# Side-chain replacements in a nanobody against a PepSY domain protein

The target is a PepSY domain-containing protein from Rhodobacterales: MTDQNPPDDPAPLVTRDESGFTVDATLIAQGLDLPLHAIARAMSTGAITTRHERGEGEDEGRFRLNFLYRGRTFRLTVDGEGRIISQARFGAAPE

The starting binder is a nanobody, numbered sequentially along its chain: QVQLVESGGGSVQAGGSLRLSCAASGVTFSNYYLGWFRQAPGKQREFVAAINTKTGSTYYADSVKGRFTITRDNAKNTMYLQMDSLKPEDTAVYYCNAVPVRISIGAPVYWGQGTQVTVSS

The two are predicted to dock like this:
Amino acid sequence: MTDQNPPDDPAPLVTRDESGFTVDATLIAQGLDLPLHAIARAMSTGAITTRHERGEGEDEGRFRLNFLYRGRTFRLTVDGEGRIISQARFGAAPE
Amino acid sequence: QVQLVESGGGSVQAGGSLRLSCAASGVTFSNYYLGWFRQAPGKQREFVAAINTKTGSTYYADSVKGRFTITRDNAKNTMYLQMDSLKPEDTAVYYCNAVPVRISIGAPVYWGQGTQVTVSS
């Protein structure tokens, strides 16, 4: 008798594999205060840039994932598995 | 290798219709935001329409709402843009693209080569 789990919880909004971190576009849209379909346009034009930073010392095992759009930054702090520790927003709204 | 190929462009009189296709190879459209953009001479590339392949939700620029319809056929790995009541202002090169719903840091965005649409008055 196999124990069949119900359909799993939705995939985590941030995951990690050998190639790095993967972030659901809905979270990026919420964080940058953009309509979801605008994420595709912004990625398409290079208007969104991404950076990640690895934590050191007391922050060992943590990562910052930064999404920049027209002077705004949305930052996710995650652990090595991509679990979200905190979220922050910086910068002025676009003109 | 991922490729997107637009087709269905051409010349048509104002008030006419065209149907654009965007066919993909090397990728399955099951988890993508697919989009149509256009660029007229001397203008910036602008958003036309988009579809979320998972939910079926559609989005349109105000200038095309009610005249253009975006659809998809997952079995054919193809997206369509039905363009009705065409106006000279719709003259442009039309591009399709695909953006994964889950964004990998550094992952490319896939674009087609474009197809010309010319609407004569």
């Amino acid at each position: 008798m196999t124990d069949q789990n119900p359909p799993d919880d939705p995939a985590p909004l941030v995951t990690r594999d050998e190639s790095g971190f993967t972030v659901d576009a809905t979270l990026i849209a919420q964080g940058l205060d953009l309509p979801l379909h605008a994420i595709a346009r912004a990625m398409s034009t290079g208007a969104i840039t991404t950076r990640h930073e690895r934590g050191e010392g007391e922050d060992e095992g943590r990562f910052r994932l930064n999404f920049l759009y027209r002077g705004r930054t949305f930052r996710l702090t995650v652990d090595g598995e991509g679990r979200i520790i905190s979220q922050a927003r910086f910068g002025a709204a676009p003109e | 290798q991922v490729q997107l190929v637009e087709s269905g462009g051409g010349s048509v009189q104002a008030g006419g219709s065209l149907r654009l296709s965007c066919a993909a190879s090397g990728v399955t459209f099951s988890n993508y935001y697919l989009g149509w953009f256009r660029q007229a001479p001397g203008k910036q590339r602008e958003f036309v329409a988009a579809i979320n392949t998972k939910t079926g939700s559609t989005y349109y620029a105000d200038s095309v709402k009610g005249r253009f319809t975006i659809t998809r056929d997952n079995a054919k790995n193809t997206m369509y843009l039905q363009m009705d009541s065409l106006k000279p202002e719709d003259t442009a090169v039309y591009y399709c693209n695909a953006v994964p719903v889950r964004i990998s840091i550094g992952a490319p965005v896939y674009w087609g080569q474009g197809t010309q649409v010319t609407v004569s008055s």

The site combines target strands, including Phe21 to Asp24, with a helical surface bearing Leu36, His37, Ala40 and Ser44. The nanobody's CDR3 pairs backbone to backbone with the stretch from Phe21 to Ala25, and also joins CDR1, CDR2 and the framework against the helical surface.

Every structure and outcome here comes from prediction rather than measurement. Each mutant is compared with the parent, the best design so far, and succeeds it only by ranking higher.

## R102Y

The binder's Arg102, in CDR3, forms a salt bridge with target Asp24, hydrogen-bonds to Thr15 and the Pro12 backbone, and rests against Thr22. If only gains in predicted binding count, does R102Y qualify?

Result: It doesn't; predicted binding falls sharply, and the mutant cannot be placed reliably. Tyrosine is uncharged and probably cannot reproduce arginine's polar network.

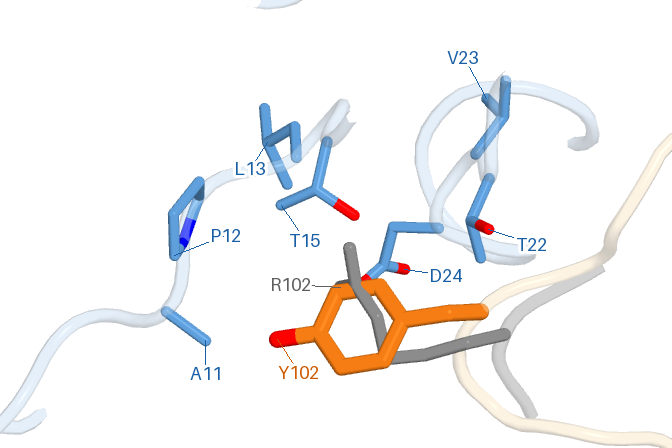
R102Y near target Pro12, Thr15, Thr22 and Asp24, with the old side chain gray, the new one orange and target residues blue. Each close-up shows one of several predicted models, with close polar atoms joined by dashes; the text follows the consensus of the predictions, so the two can differ.

## Y59R

Tyr59, in CDR2, lies against target His37. Would you expect Y59R to help the binder engage?

Result: No, it should hinder engagement greatly, and the modelled pose becomes uncertain. A flexible, charged chain may be a poor substitute for a ring against histidine.

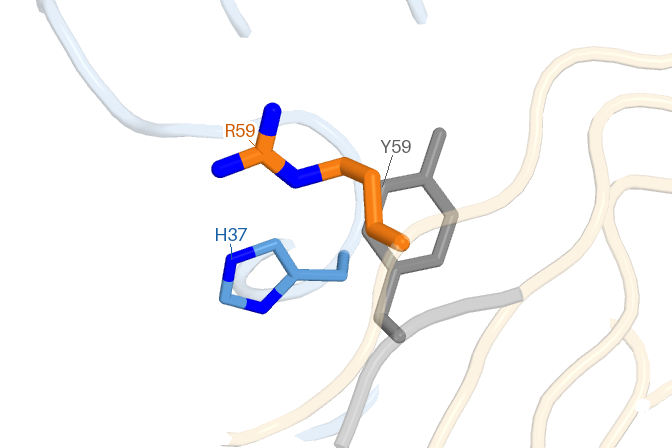
Y59R beside target His37.

## V99D

Val99, in CDR3, touches target Ala40. Is V99D predicted to bind more strongly than the parent?

Result: No, far more weakly, with no dependable pose. Aspartate would likely have to shed water beside a methyl group that offers its charge nothing in return.

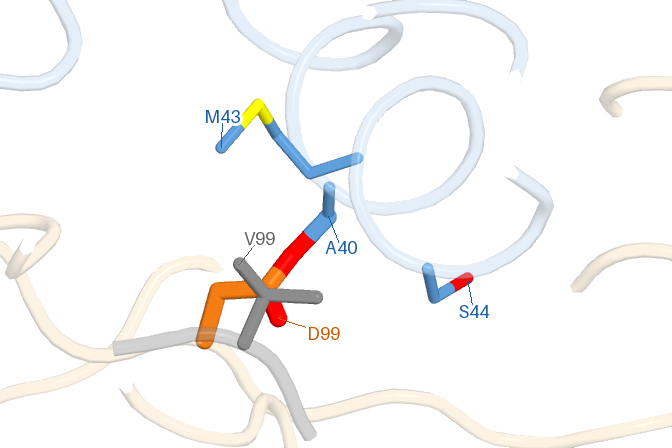
V99D with target Ala40, Met43 and Ser44.

## I103L

Ile103, in CDR3, shares a backbone hydrogen bond with target Val23 and nestles against Ile28 and Met43. Is I103L a tighter or a looser binder in the model?

Result: Much looser, and its position is unresolved. Leucine is similarly hydrophobic but branches farther from the backbone, so shape appears to matter here.

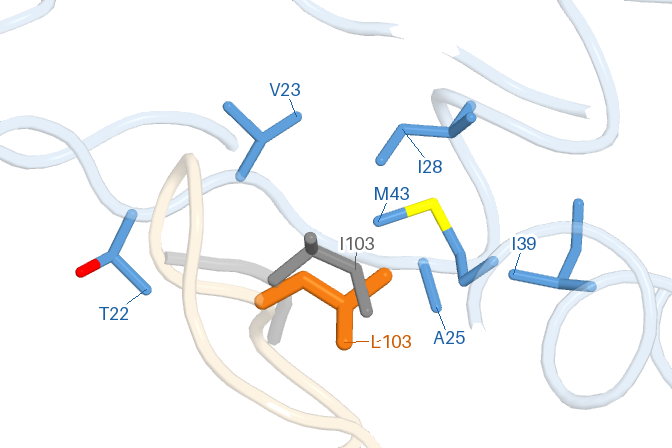
I103L among target Val23, Ala25, Ile28 and Met43.

## Y59D

The parent still has Tyr59 against target His37. Does Y59D qualify as an improvement in predicted binding?

Result: It doesn't; predicted binding goes down, though less than with arginine, and no clear pose emerges. Both charges do worse, which suggests that the lost ring is the common problem.

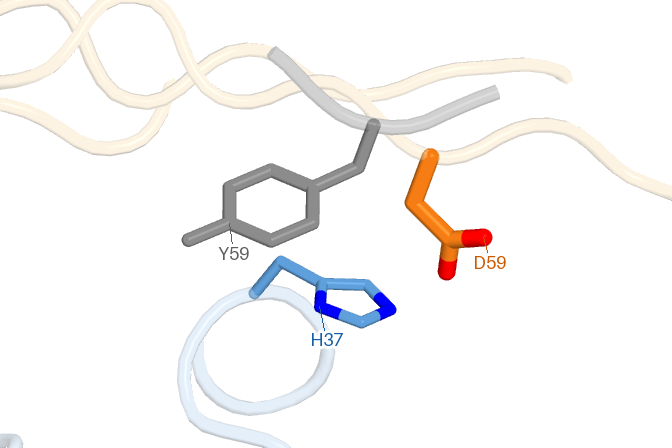
Y59D beside target His37.

## I105V

Ile105, in CDR3, makes a backbone hydrogen bond with target Phe21 and contacts Thr50 and Phe67. Should I105V help engagement?

Result: No, predicted engagement seems unaffected, so Ile105 stays. Valine keeps the backbone bond and touches target Phe21, Thr50, Arg51, His52, Leu65 and Phe67. Meanwhile, the binder's Arg102 loses its packing on target Thr22, and Ser104 its hydrogen bond to that residue. These shifts may offset each other.

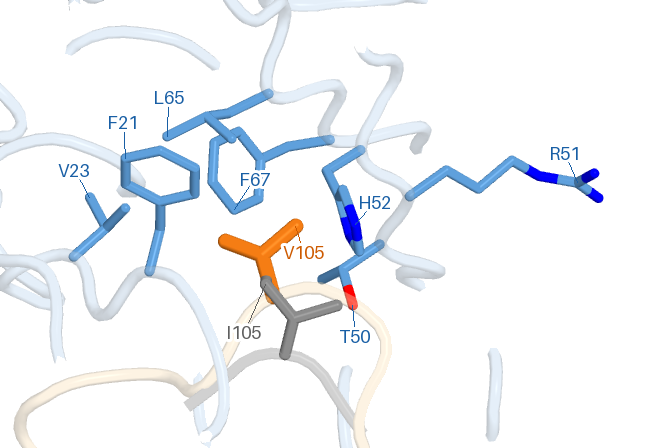
I105V with target Phe21, Thr50, His52, Leu65 and Phe67.

## V109T

Val109, in CDR3, sits against target Ser44. Is V109T expected to bind more strongly than the parent?

Result: No, far more weakly, and the model settles on no trustworthy arrangement. Threonine has nearly valine's shape, so trading a methyl for a hydroxyl is the likely cost, even beside a serine.

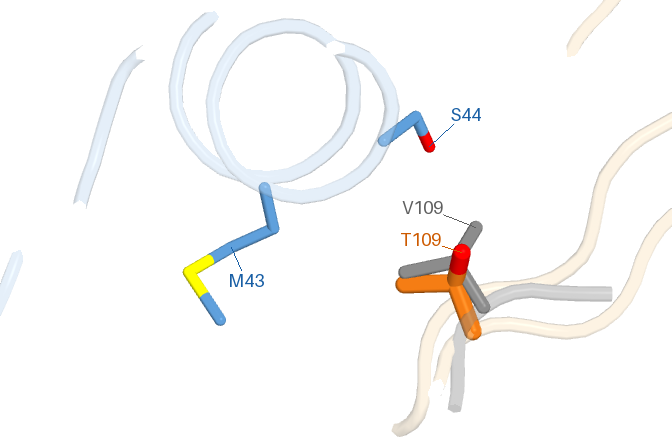
V109T next to target Met43 and Ser44.

## R102S

Arg102 still links target Pro12, Thr15, Thr22 and Asp24. Is R102S predicted to be tighter or looser?

Result: Much looser, without a credible pose. Serine can hydrogen-bond, but it is short and, like tyrosine, neutral. Arginine's combination of reach and charge seems to be needed.

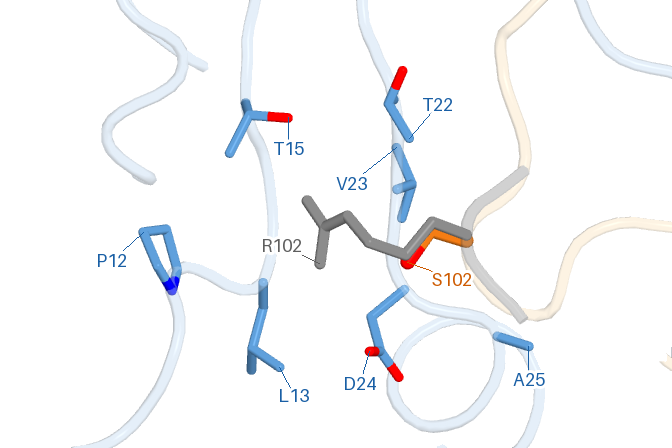
R102S near target Pro12, Thr15, Thr22 and Asp24.

## V109F

Val109 remains in contact with target Ser44. Does V109F earn a place by improving predicted binding?

Result: It doesn't; predicted binding declines, less steeply than with threonine, and placement is doubtful. The ring may be too bulky. Together, these mutants suggest a space suited to something both small and nonpolar.

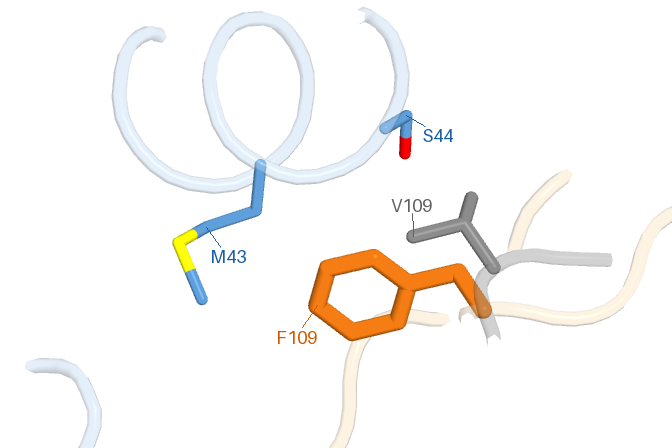
V109F next to target Met43 and Ser44.

## S30T

Ser30, in CDR1, has no consistent contact with the target. Would you expect S30T to help engagement?

Result: Yes, it should help, and this mutant becomes the parent. Thr30 makes no consistent contact either, but the binder's Tyr33 now also touches target His37. The added methyl may adjust the loop, although the contacts do not establish a cause.

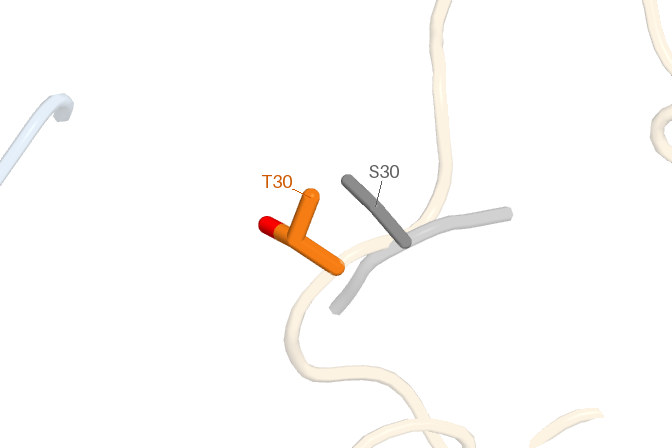
S30T, with no target residue close enough to be drawn.

## R102Y with Thr30

In the new parent, Arg102 keeps its salt bridge to target Asp24 and its contacts with Pro12, Thr15 and Thr22. Is R102Y predicted to be the stronger binder in this setting?

Result: No, far weaker, again with no reliable placement. Whatever Thr30 contributes, it apparently cannot make up for the arginine network.

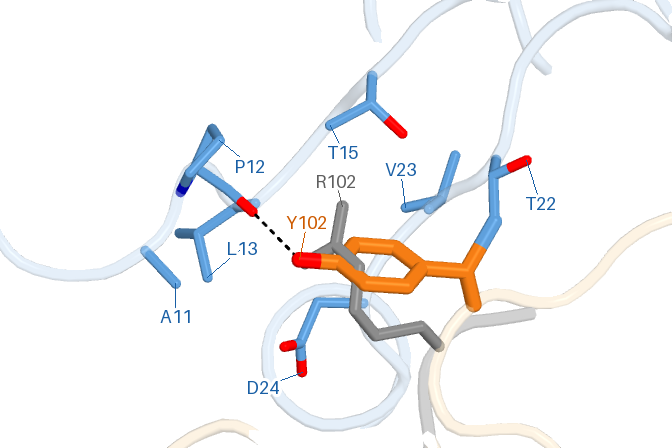
R102Y near target Pro12, Thr15, Thr22 and Asp24.

## Y33H

Tyr33, in CDR1, lies across target Leu36, His37 and Ala40. Is Y33H modelled as tighter or looser than the parent?

Result: Much looser, and the pose is in doubt. Histidine's smaller, more polar ring probably covers this largely nonpolar patch poorly.

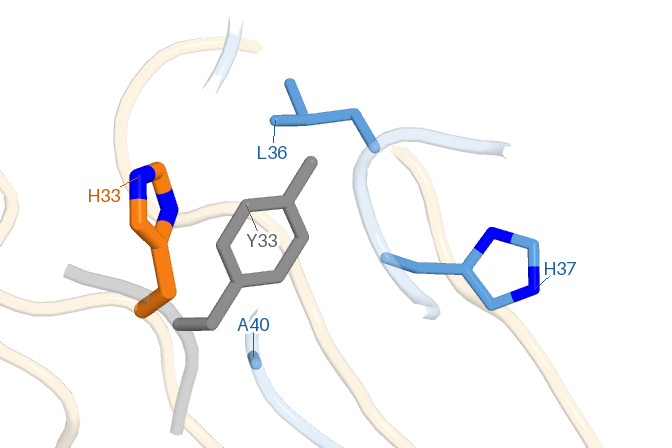
Y33H laid onto the parent's pose, with target Leu36, His37 and Ala40.

## S104G

Ser104, in CDR3, hydrogen-bonds to target Thr22. Does S104G count as a gain in predicted binding?

Result: It doesn't; predicted binding goes down. Glycine only grazes target Phe21 and Thr22. It removes the hydroxyl and may also loosen a segment that pairs with the target's backbone.

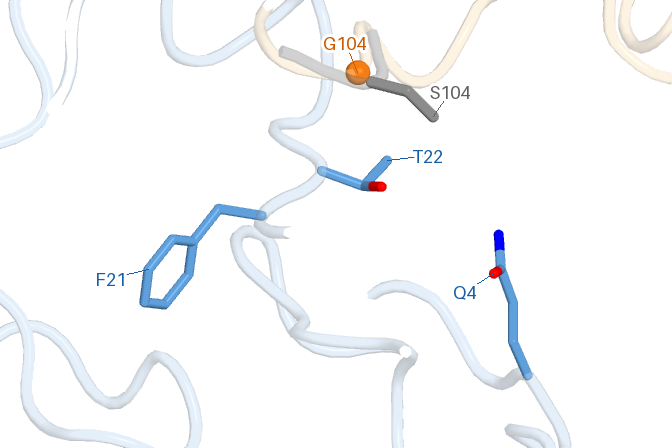
S104G near target Gln4, Phe21 and Thr22.

## I103V

In this parent, Ile103 bonds to the backbone of target Val23 and leans on Ile28. Would you expect I103V to aid engagement?

Result: No, it should be a severe hindrance, and no convincing complex is modelled. Valine retains the branch near the backbone but is one carbon shorter. Given leucine's result, both length and branching seem important.

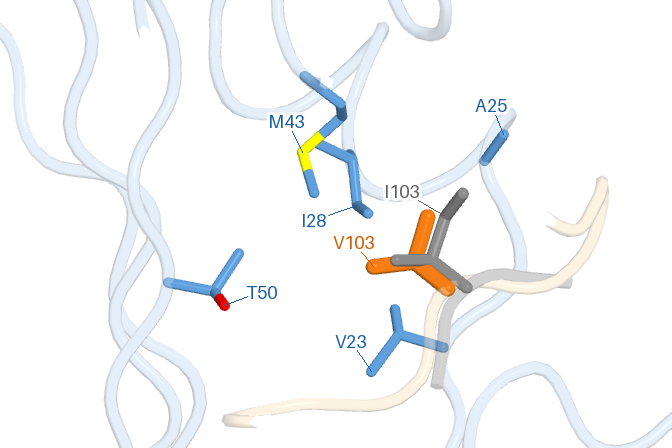
I103V among target Val23, Ala25, Ile28 and Met43.

## I103Q

Ile103 still meets target Val23 and Ile28. Is I103Q a stronger predicted binder than the parent?

Result: No, far weaker, with its position undetermined. Glutamine, like leucine and valine, lacks isoleucine's shape, and it probably adds the cost of an amide in hydrophobic surroundings.

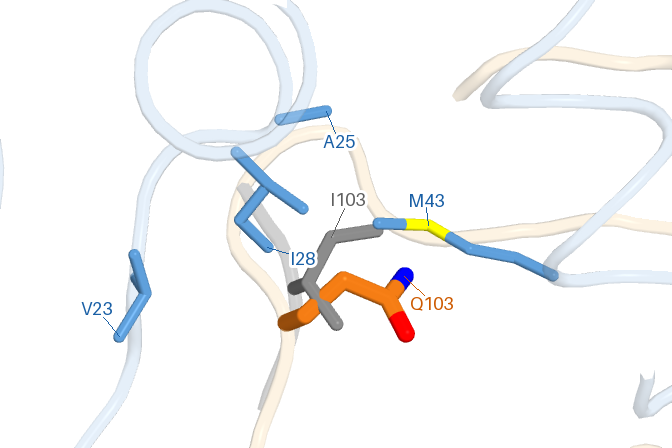
I103Q among target Val23, Ala25, Ile28 and Met43.

## Y33F

The parent's Tyr33 covers target Leu36, His37 and Ala40. Is Y33F expected to bind more tightly or more loosely?

Result: More tightly, and it becomes the parent. Phenylalanine touches the same residues, so the contacts alone do not explain the gain. Considered alongside histidine, it suggests that the patch prefers a full-sized, nonpolar ring with no hydroxyl to accommodate.

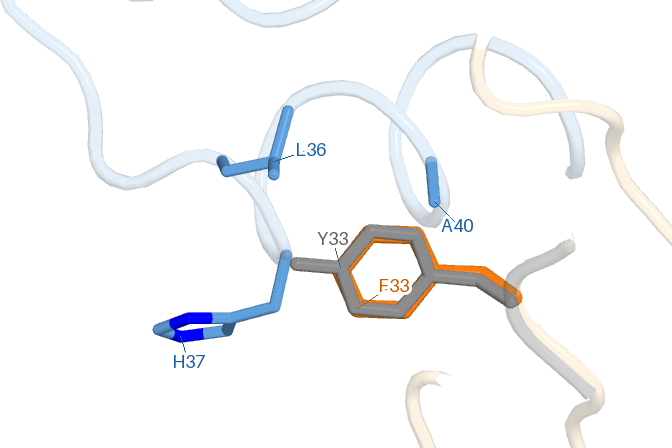
Y33F against target Leu36, His37 and Ala40.

## What this target asks of a binder

The best design carries S30T and Y33F: QVQLVESGGGSVQAGGSLRLSCAASGVTFTNYFLGWFRQAPGKQREFVAAINTKTGSTYYADSVKGRFTITRDNAKNTMYLQMDSLKPEDTAVYYCNAVPVRISIGAPVYWGQGTQVTVSS

It ranks far above the starting nanobody, although its predicted interface is only moderately confident.

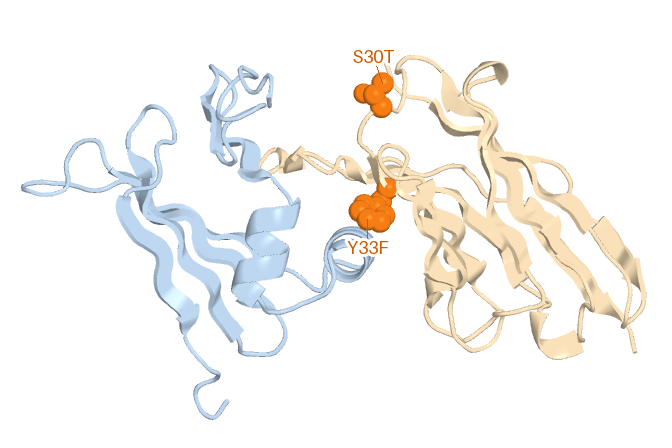
The whole final complex, with the target pale blue, the binder pale orange and the side chains that differ from the start as orange spheres.

The predictions favor a CDR3 whose Val101, Ile103 and Ile105 pair with the backbone of target Ala25, Val23 and Phe21, respectively. Binder position 102 wants arginine, reaching target Asp24, Thr15 and Pro12. Position 103 wants isoleucine against target Ile28 and Met43, while 105 accepts isoleucine or valine. Serine is preferred to glycine at 104, though its hydrogen bond is absent from the final model.

Against the helical surface, the predictions favor binder Phe33 on target Leu36, His37 and Ala40, Tyr59 on His37, and small nonpolar valines at 99 and 109. Thr30 seems to help indirectly. The binder's Phe37, Phe47, Asn97 and Trp111 complete this face around target Arg41 and Ser44, but their importance is untested.

On these predictions, avoid charge at binder positions 59 and 99, histidine at 33, and added polarity or bulk at 109. Avoid giving up Arg102 or Ile103 as well, since at 103 even close chemical relatives fare much worse.